# Interface review of a minibinder against a Phyllobacterium phragmitis integrase

The target is an integrase from Phyllobacterium phragmitis, possibly a single domain of it.

Target sequence: MGDDLLARHGAVGNIFHRLREWKAQYRSYRFRSVKLPKVTYSRQALTEAQAEVDRIEAELSALPYVPVTRAERKAAVMSQIMALRDQSKPRLSPDGRQMTSLNVTSPGFLVWMLIDEKTWEARAEELIGPEIEGEMTAAEKVQKQQTLSADLRTAQLREVALVDASEGVAYYRSTLPIPALLAVESAA

The site combines the target's N-terminal helical region, the loop that follows it, and helices and loops near the C-terminus. The binder has 66 residues, arranged as an N-terminal loop and two helices.

Starting binder: MKDKKEIDIDVILDFFTDSDELEEEFYPVMKKPYDGDSDDTDEVLKEIYKKHIKLIKDIRKVLQTV

Computed backbone of the complex, before any changes:
């Protein structure tokens, strides 16, 4: 057991360990094969492919922190105010002569009785502040995530194909997901 | 109903689940001392990588046949 090449480069053992764990975690294997792209290996091509994967991963990691639009933030605040009012709104007895479920000390009752919708909008506007540079609608964020996820998988498959074509000059990075390594995708 | 790919993966993965078994397969290549000379070290590492990449390709082929 000397200082050998495999001990210095744990990527090989890591890949097979991850394959075993992936299999153990997926008790129902529903997948289909996808085709790896045809590539010509060069060190430059692999470096560029790895950089593209890293770029897309960074964009995906940042996306949850992109604020939704000012209009969506306002709508969310107004919705929460309205929910508090509706939960606290008194009801009438069947003959209409008495208020029931009345709680005069609840904050929602005060909102219902004393504050109109124009005042709520003004407070919501104060709370949410001005437009933030780079806002997206929630729908745009969902679409962007879907686009980036598809682009990421395509880039990962290209990286895998380039490693395959290297004839052993390169090896798979430990960060490549097992489905990309195996060229499979979920079948639902 | 069972997926044939699930069964074939189990057989393939059982062959390659233990890094100690992988080391034993490549033992003659791995025992060469690392001396910092890139030519010899690169060629040994290249051979190890080629064998492991081929194993991954074989797993993909099994998955593609089902």
């Amino acid at each position: 057991m000397g200082d050998d090449l495999l001990a210095r480069h744990g990527a090989v053992g890591n890949i097979f360990h991850r394959l075993r764990e992936w299999k153990a975690q997926y008790r129902s294997y529903r997948f289909r094969s996808v085709k790896l792209p045809k590539v010509t290996y060069s060190r430059q091509a692999l470096t560029e492919a790895q950089a593209e994967v890293d770029r897309i991963e960074a964009e995906l990691s940042a996306l949850p922190y992109v604020p939704v639009t000012r209009a969506e933030r306002k709508a969310a605040v107004m919705s929460q105010i309205m929910a508090l009012r509706d939960q606290s709104k008194p009801r009438l007895s069947p003959d209409g002569r008495q208020m029931t479920s009345l709680n005069v000390t609840s904050p929602g009752f005060l909102v219902w009785m004393l504050i109109d919708e124009k005042t709520w909008e003004a407070r919501a506007e104060e709370l949410i502040g001005p437009e933030i540079e780079g806002e997206m609608t929630a729908a745009e964020k969902v679409q962007k995530q879907q686009t980036l996820s598809a682009d990421l998988r395509t880039a990962q498959l290209r990286e895998v194909a380039l490693v395959d074509a290297s004839e052993g000059v390169a090896y798979y990075r430990s960060t490549l997901p097992i489905p990309a390594l195996l060229a499979v995708e979920s079948a639902a | 109903m069972k997926d044939k790919k699930e069964i074939d993966i189990d057989v393939i993965l059982d062959f390659f689940t233990d890094s100690d078994e992988l080391e034993e397969e490549f033992y003659p290549v791995m025992k060469k001392p690392y001396d910092g000379d890139s030519d010899d070290t690169d060629e040994v590492l290249k051979e190890i990588y080629k064998k492991h990449i081929k194993l991954i390709k074989d797993i993909r082929k099994v998955l593609q046949t089902v």

All structures here are computer-generated, and every effect on binding is a prediction drawn from them, not a measurement. Each step edits the parent sequence, meaning the best binder so far, and is compared with it.

## Step 1: K5→F and L13→D

With K5→F and L13→D, the binder outperforms the starting design in silico. In the N-terminal loop, K5 only grazes the target, whereas F5 lies against target R30, R32 and A187 and forms a backbone hydrogen bond with target F31. On helix 1, D13 turns simple packing against target K23 into a salt bridge. Both edits plausibly suit this basic surface, though their contributions cannot be separated. Both are carried forward.

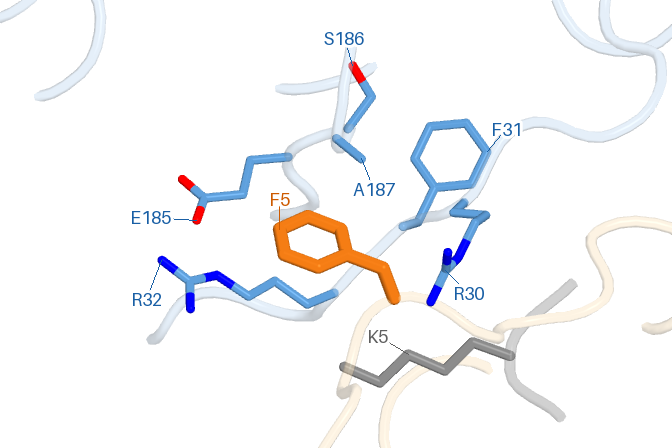
K5→F beside target R30, R32 and A187, with the old binder laid onto the new pose, the old side chain gray, the new one orange and target residues blue. Here and below, any dashes link polar atoms that lie close in one sampled model; the discussion ignores those that don't recur across predictions.

## Step 2: L55→N and R60→K

The helix 2 pair L55→N and R60→K underperforms in silico and is dropped. N55 still meets target F16, but offers the ring a polar amide in place of leucine. K60 keeps arginine's salt bridge to target D164 and its hydrogen bond to the target L181 backbone, while losing the one to target Y172. Binder I53 also parts from target D164. Either edit could account for the decline.

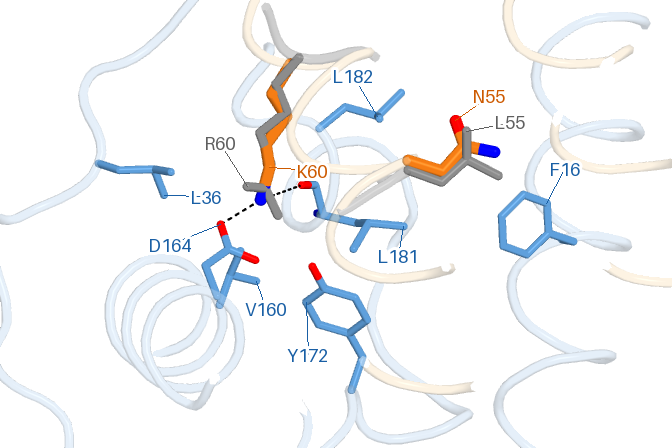
R60→K and L55→N with target F16, D164, Y172 and L181.

## Step 3: K2→G and E23→T

Making K2→G and E23→T leaves the design about level with the parent sequence in silico. Loop position 2 has no stable contact either way, and helix 1 gives up only a faint touch on target H9. The hydrogen bond from binder R60 to target Y172 also disappears, which suggests that this bond alone is not decisive. Neither edit is kept.

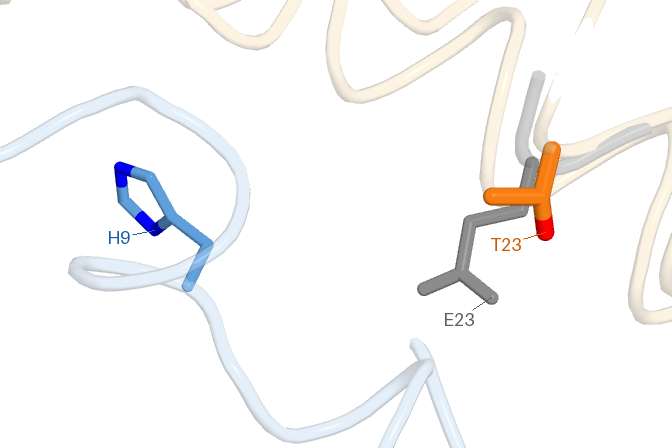
E23→T near target H9.

## Step 4: P33→Y and H52→N

The variant with P33→Y and H52→N roughly matches the parent sequence in silico and is not adopted. Between the helices, Y33 reaches target M1, G2 and L5, where proline had no lasting contact, and hydrogen bonds to the G2 backbone. On helix 2, N52 preserves histidine's packing against target V12 and Y171. Binder D42 loses its salt bridge to target R8, so gains and losses may cancel.

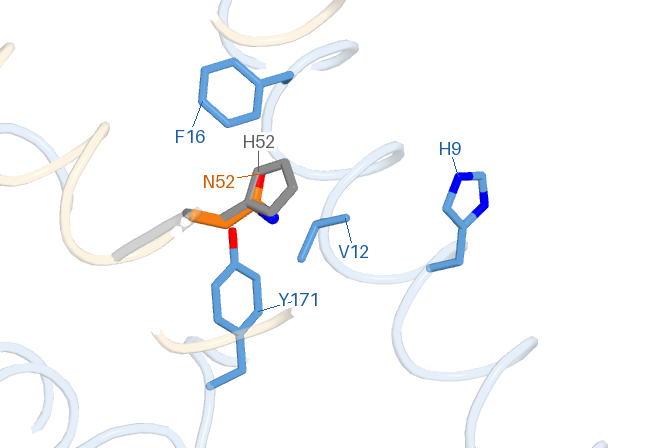
H52→N among target H9, V12, F16 and Y171.

## Step 5: I12→D and D42→Y

Together, I12→D and D42→Y underperform in silico, so the parent sequence stands. On helix 1, I12 rests against target K23, which D12 hardly reaches despite its complementary charge. On helix 2, Y42 trades the salt bridge with target R8 for a glancing contact with target V169. Each edit removes an interaction, and the cost could lie with either.

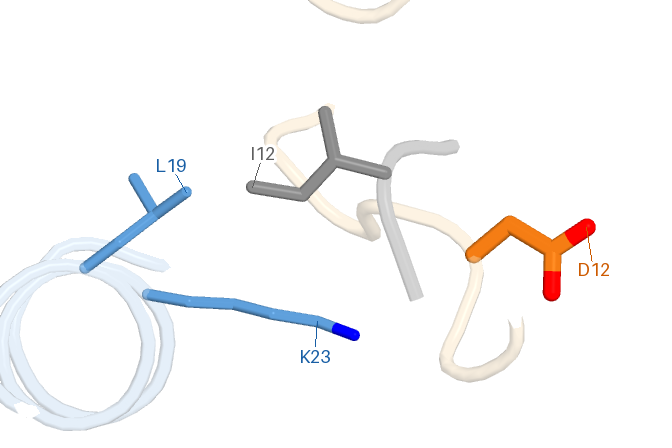
I12→D beside target L19 and K23.

## Step 6: F16→A and L63→A

A binder carrying F16→A and L63→A underperforms in silico and is set aside. Binder F16, on helix 1, spans target L19, R20 and K23, while alanine reaches only R20. Near the end of helix 2, A63 loses leucine's packing against target L182. Binder I59 picks up that residue, but this and other new contacts apparently cannot replace the lost hydrophobic bulk.

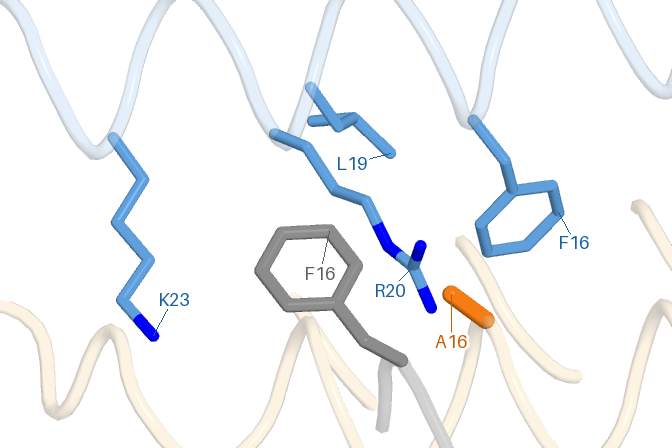
Binder F16→A facing target F16, L19, R20 and K23.

## Step 7: M30→L and I53→F

In silico, M30→L with I53→F underperforms the parent sequence, and neither is retained. On helix 1, the long, flexible M30 touches target L5, L6 and H9, whereas leucine keeps only H9. On helix 2, F53 meets the same target residues as isoleucine (V163, D164, Y171 and Y172), so its ring adds no partner. Shorter reach at 30 and extra bulk at 53 are both possible causes.

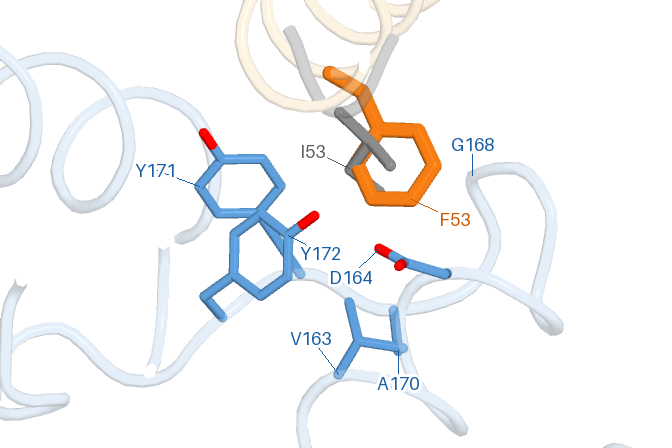
I53→F against target V163, D164, Y171 and Y172.

## Step 8: D42→Y and K57→R

The combination of D42→Y and K57→R outperforms the parent sequence in silico, and both helix 2 edits are carried forward. Y42 again gives up the salt bridge to target R8, but now settles against the hydrophobic target L5. R57 lies against target D164, as lysine did. The binder's N-terminal loop also gains contacts, including backbone hydrogen bonds from D3 to target R32 and from E6 to target F31.

D42→Y has now appeared in both a loss and a gain. That casts suspicion on I12→D in step 5, without proving that tyrosine drives the improvement here.

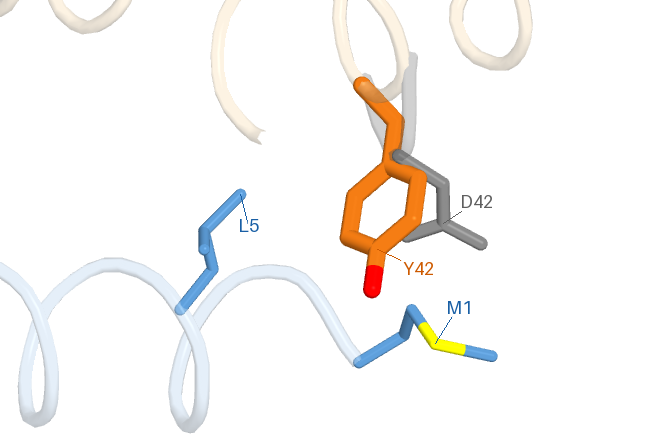
D42→Y near target M1 and L5, with the old binder laid onto the new pose.

## Step 9: I7→M and I12→Q

With I7→M and I12→Q, the design underperforms by a wide margin in silico and is discarded. Loop residue I7 pairs its backbone with target F31 and lies along target F31, R32 and S33; methionine holds none of this. Q12 leaves target L19 and K23 for Y29 and F31 as the binder shifts position. Beta-branched isoleucine favors an extended backbone, which may help hold the loop against the target.

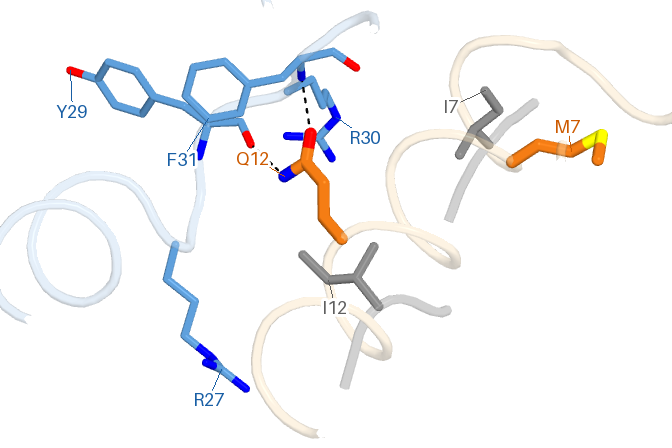
I7→M and I12→Q with target R27, Y29, R30 and F31, the old binder overlaid on the new pose.

## Step 10: I7→P and R60→K

Pairing I7→P with R60→K gives a design that greatly underperforms in silico, leaving the parent sequence unchanged. Proline, which has no backbone NH to donate, loses all of isoleucine's loop contacts, and the binder moves again. K60 keeps the bridge to target D164 but not the bond to target Y172. The drop exceeds that of step 2, which shares R60→K, hinting that position 7 bears much of the cost.

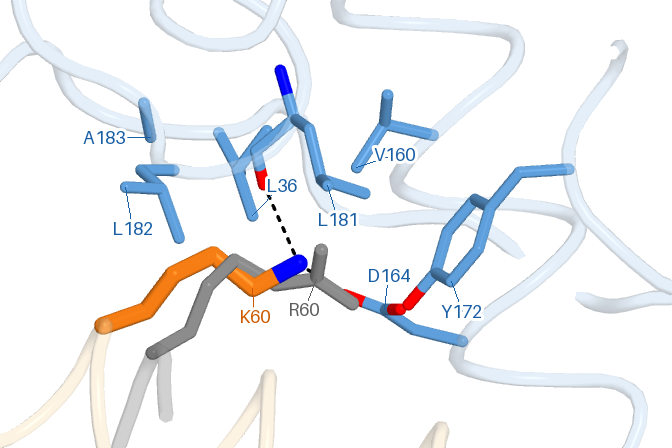
R60→K among target L36, D164, Y172, L181 and L182.

## Step 11: F16→H and Q64→V

The F16→H and Q64→V variant underperforms heavily in silico and is not kept. Binder F16 covers target F16, L19, R20 and K23, whereas histidine retains only R20, albeit with a hydrogen bond. Position 64, at the end of helix 2, merely brushes the target before and after. The likelier cause is therefore the smaller, more polar ring at 16.

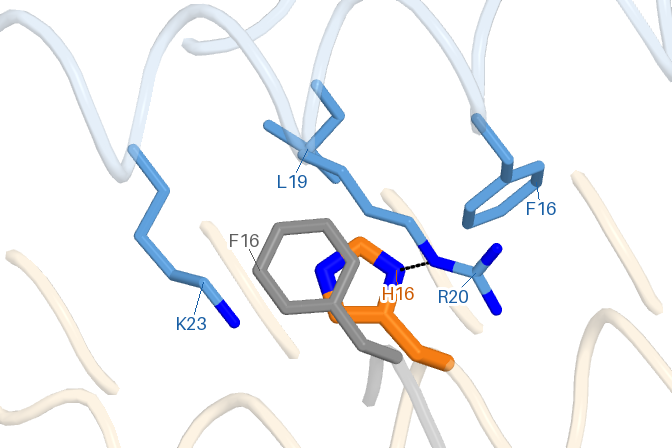
Binder F16→H beside target F16, L19, R20 and K23.

## Step 12: I7→S and D10→W

Introducing I7→S and D10→W makes the binder underperform severely in silico, and both are dropped. The small, polar S7 loses isoleucine's hold on target F31 through S33. On helix 1, W10 forfeits the salt bridge to target K23 and finds no stable partner. As with methionine and proline at 7, the binder is displaced. This points to I7 as an anchor, although each replacement comes with a second edit.

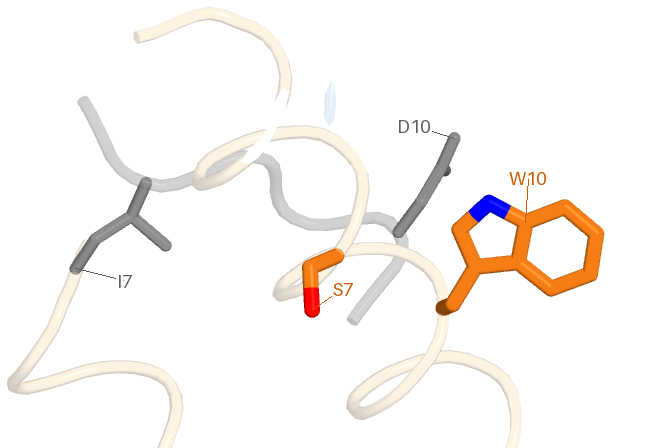
I7→S and D10→W, with the old binder laid onto the new pose and no target residue close enough to draw.

## Step 13: F26→L and K50→L

F26→L and K50→L together outperform the parent sequence in silico and are carried forward. On helix 1, L26 stays against target H9 but releases target L6. On helix 2, L50 skims target E167 and G168, where lysine had no persistent contact. Elsewhere, binder L45 gains a backbone hydrogen bond to target H9, and binder I53 loses target Y171. These small changes do not clearly explain the gain.

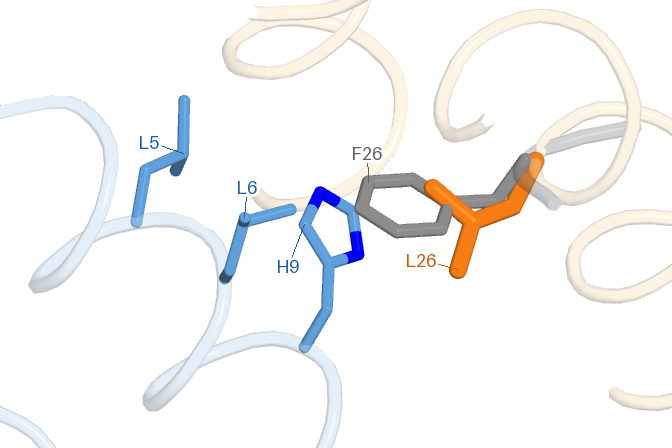
F26→L near target L5, L6 and H9.

## Step 14: K4→P and I9→W

The design with K4→P and I9→W underperforms in silico and is set aside. In the loop, P4 engages target R30, R32 and A187, where lysine made only fleeting contact. On helix 1, W9 keeps target W22 and K23 but exchanges F31 for R27. Meanwhile binder F5 loses target R30, E185 and S186, so the new contacts may come at the expense of better ones.

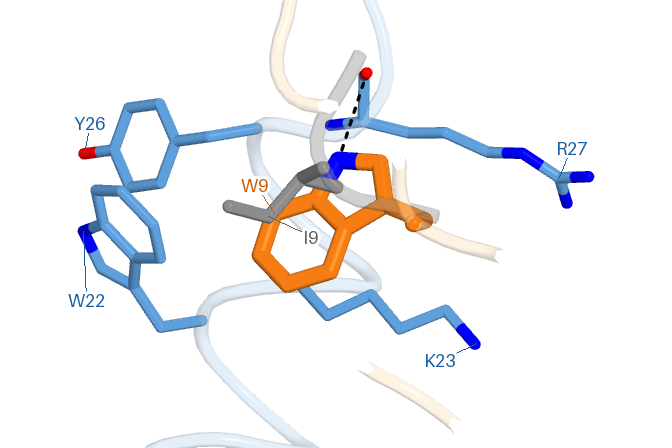
I9→W with target W22, K23, Y26 and R27, the old binder overlaid on the new pose.

## Step 15: L45→I and R60→L

On helix 2, L45→I with R60→L underperforms by a large margin in silico, and neither is adopted. I45 still meets target L5 and adds L6, but loses the backbone hydrogen bond to target H9. L60 remains against target L36 and L182, yet cannot form arginine's salt bridge to target D164 or its hydrogen bonds to target Y172 and L181. Removing that whole polar network is a plausible main cost, though binder F5 also loses contacts.

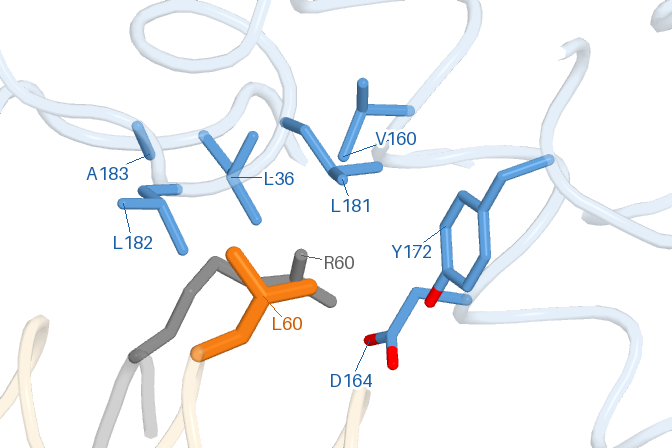
R60→L among target L36, D164, Y172, L181 and L182.

## Step 16: H52→N and I56→F

A binder with H52→N and I56→F greatly underperforms in silico and is discarded. On helix 2, N52 keeps target F16 and swaps target V12 for Y171. F56 retains isoleucine's contacts with target I15, F16 and Y172 and adds L181 and L182, but binder I12 and F16 each lose a contact. Since H52→N appears tolerated in step 4, on an earlier parent sequence, an oversized ring at 56 is the stronger suspect.

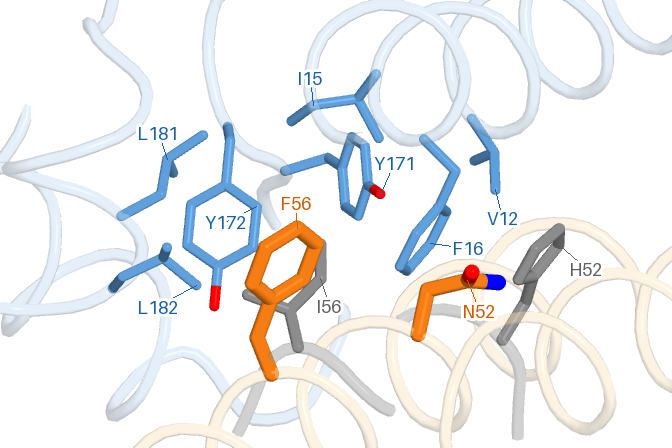
I56→F and H52→N with target V12, I15, F16, Y171 and Y172.

## Step 17: I9→W and I53→F

Combined, I9→W and I53→F underperform in silico, so the parent sequence stays. W9 again leaves target F31 for R27, and binder F5 loses the same contacts as in step 14, which ties that rearrangement to the tryptophan. F53 keeps target Y172 but trades target V12 for V163, E167 and G168. Both edits have now lost with two different partners, suggesting that isoleucine fits these positions better.

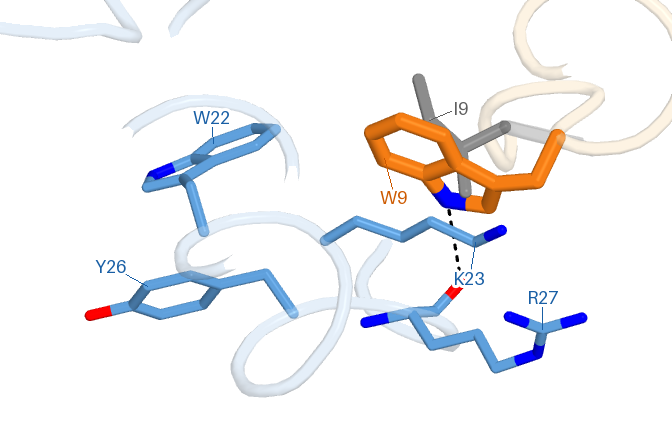
I9→W beside target W22, K23, Y26 and R27, with the old binder laid onto the new pose.

## The resulting binder and what the target favors

The best design is the one from step 13, which far outperforms the start in silico and has a confidently predicted interface. It carries K5→F, L13→D, F26→L, D42→Y, K50→L and R in place of K57. These arrived in pairs, so none earns credit alone.

Final binder: MKDKFEIDIDVIDDFFTDSDELEEELYPVMKKPYDGDSDDTYEVLKEIYLKHIKLIRDIRKVLQTV

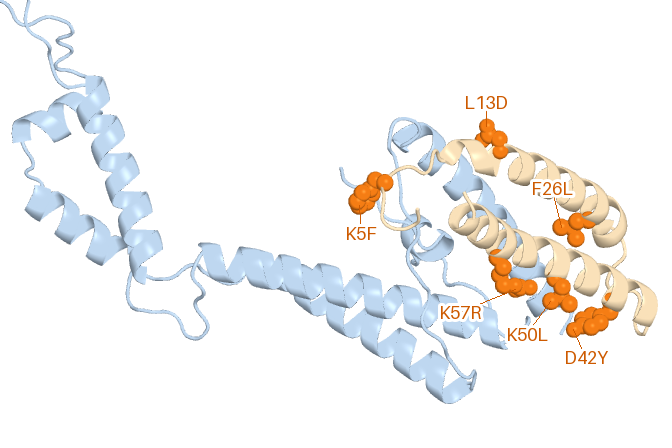
The whole final complex, with the target pale blue, the binder pale orange and side chains that differ from the start as orange spheres.

The predictions favor a binder whose N-terminal loop pairs its backbone with target F31, with isoleucine at 7 and phenylalanine at 5 lying along target R30 to S33. On helix 1, they favor hydrophobic I9, I12 and F16 across the target's F16 to K23 stretch, flanked by aspartates at 10, 13 and 20 that pair with target K23 and R20.

On helix 2, the preferred pattern is aliphatic side chains at 53, 55, 56 and 63, facing target V12, F16, Y172 and L182. Arginine at 60 links target D164, Y172 and the L181 backbone, with binder R57 alongside. Binder L26, M30, Y42 and L45 cover target L5, L6 and H9.

The paired comparisons argue against replacing binder I7 or R60, placing small or polar residues at 12 or 16, and enlarging 9, 53 or 56 to aromatics. Extra contacts alone are a poor guide to predicted binding, especially when they displace existing ones.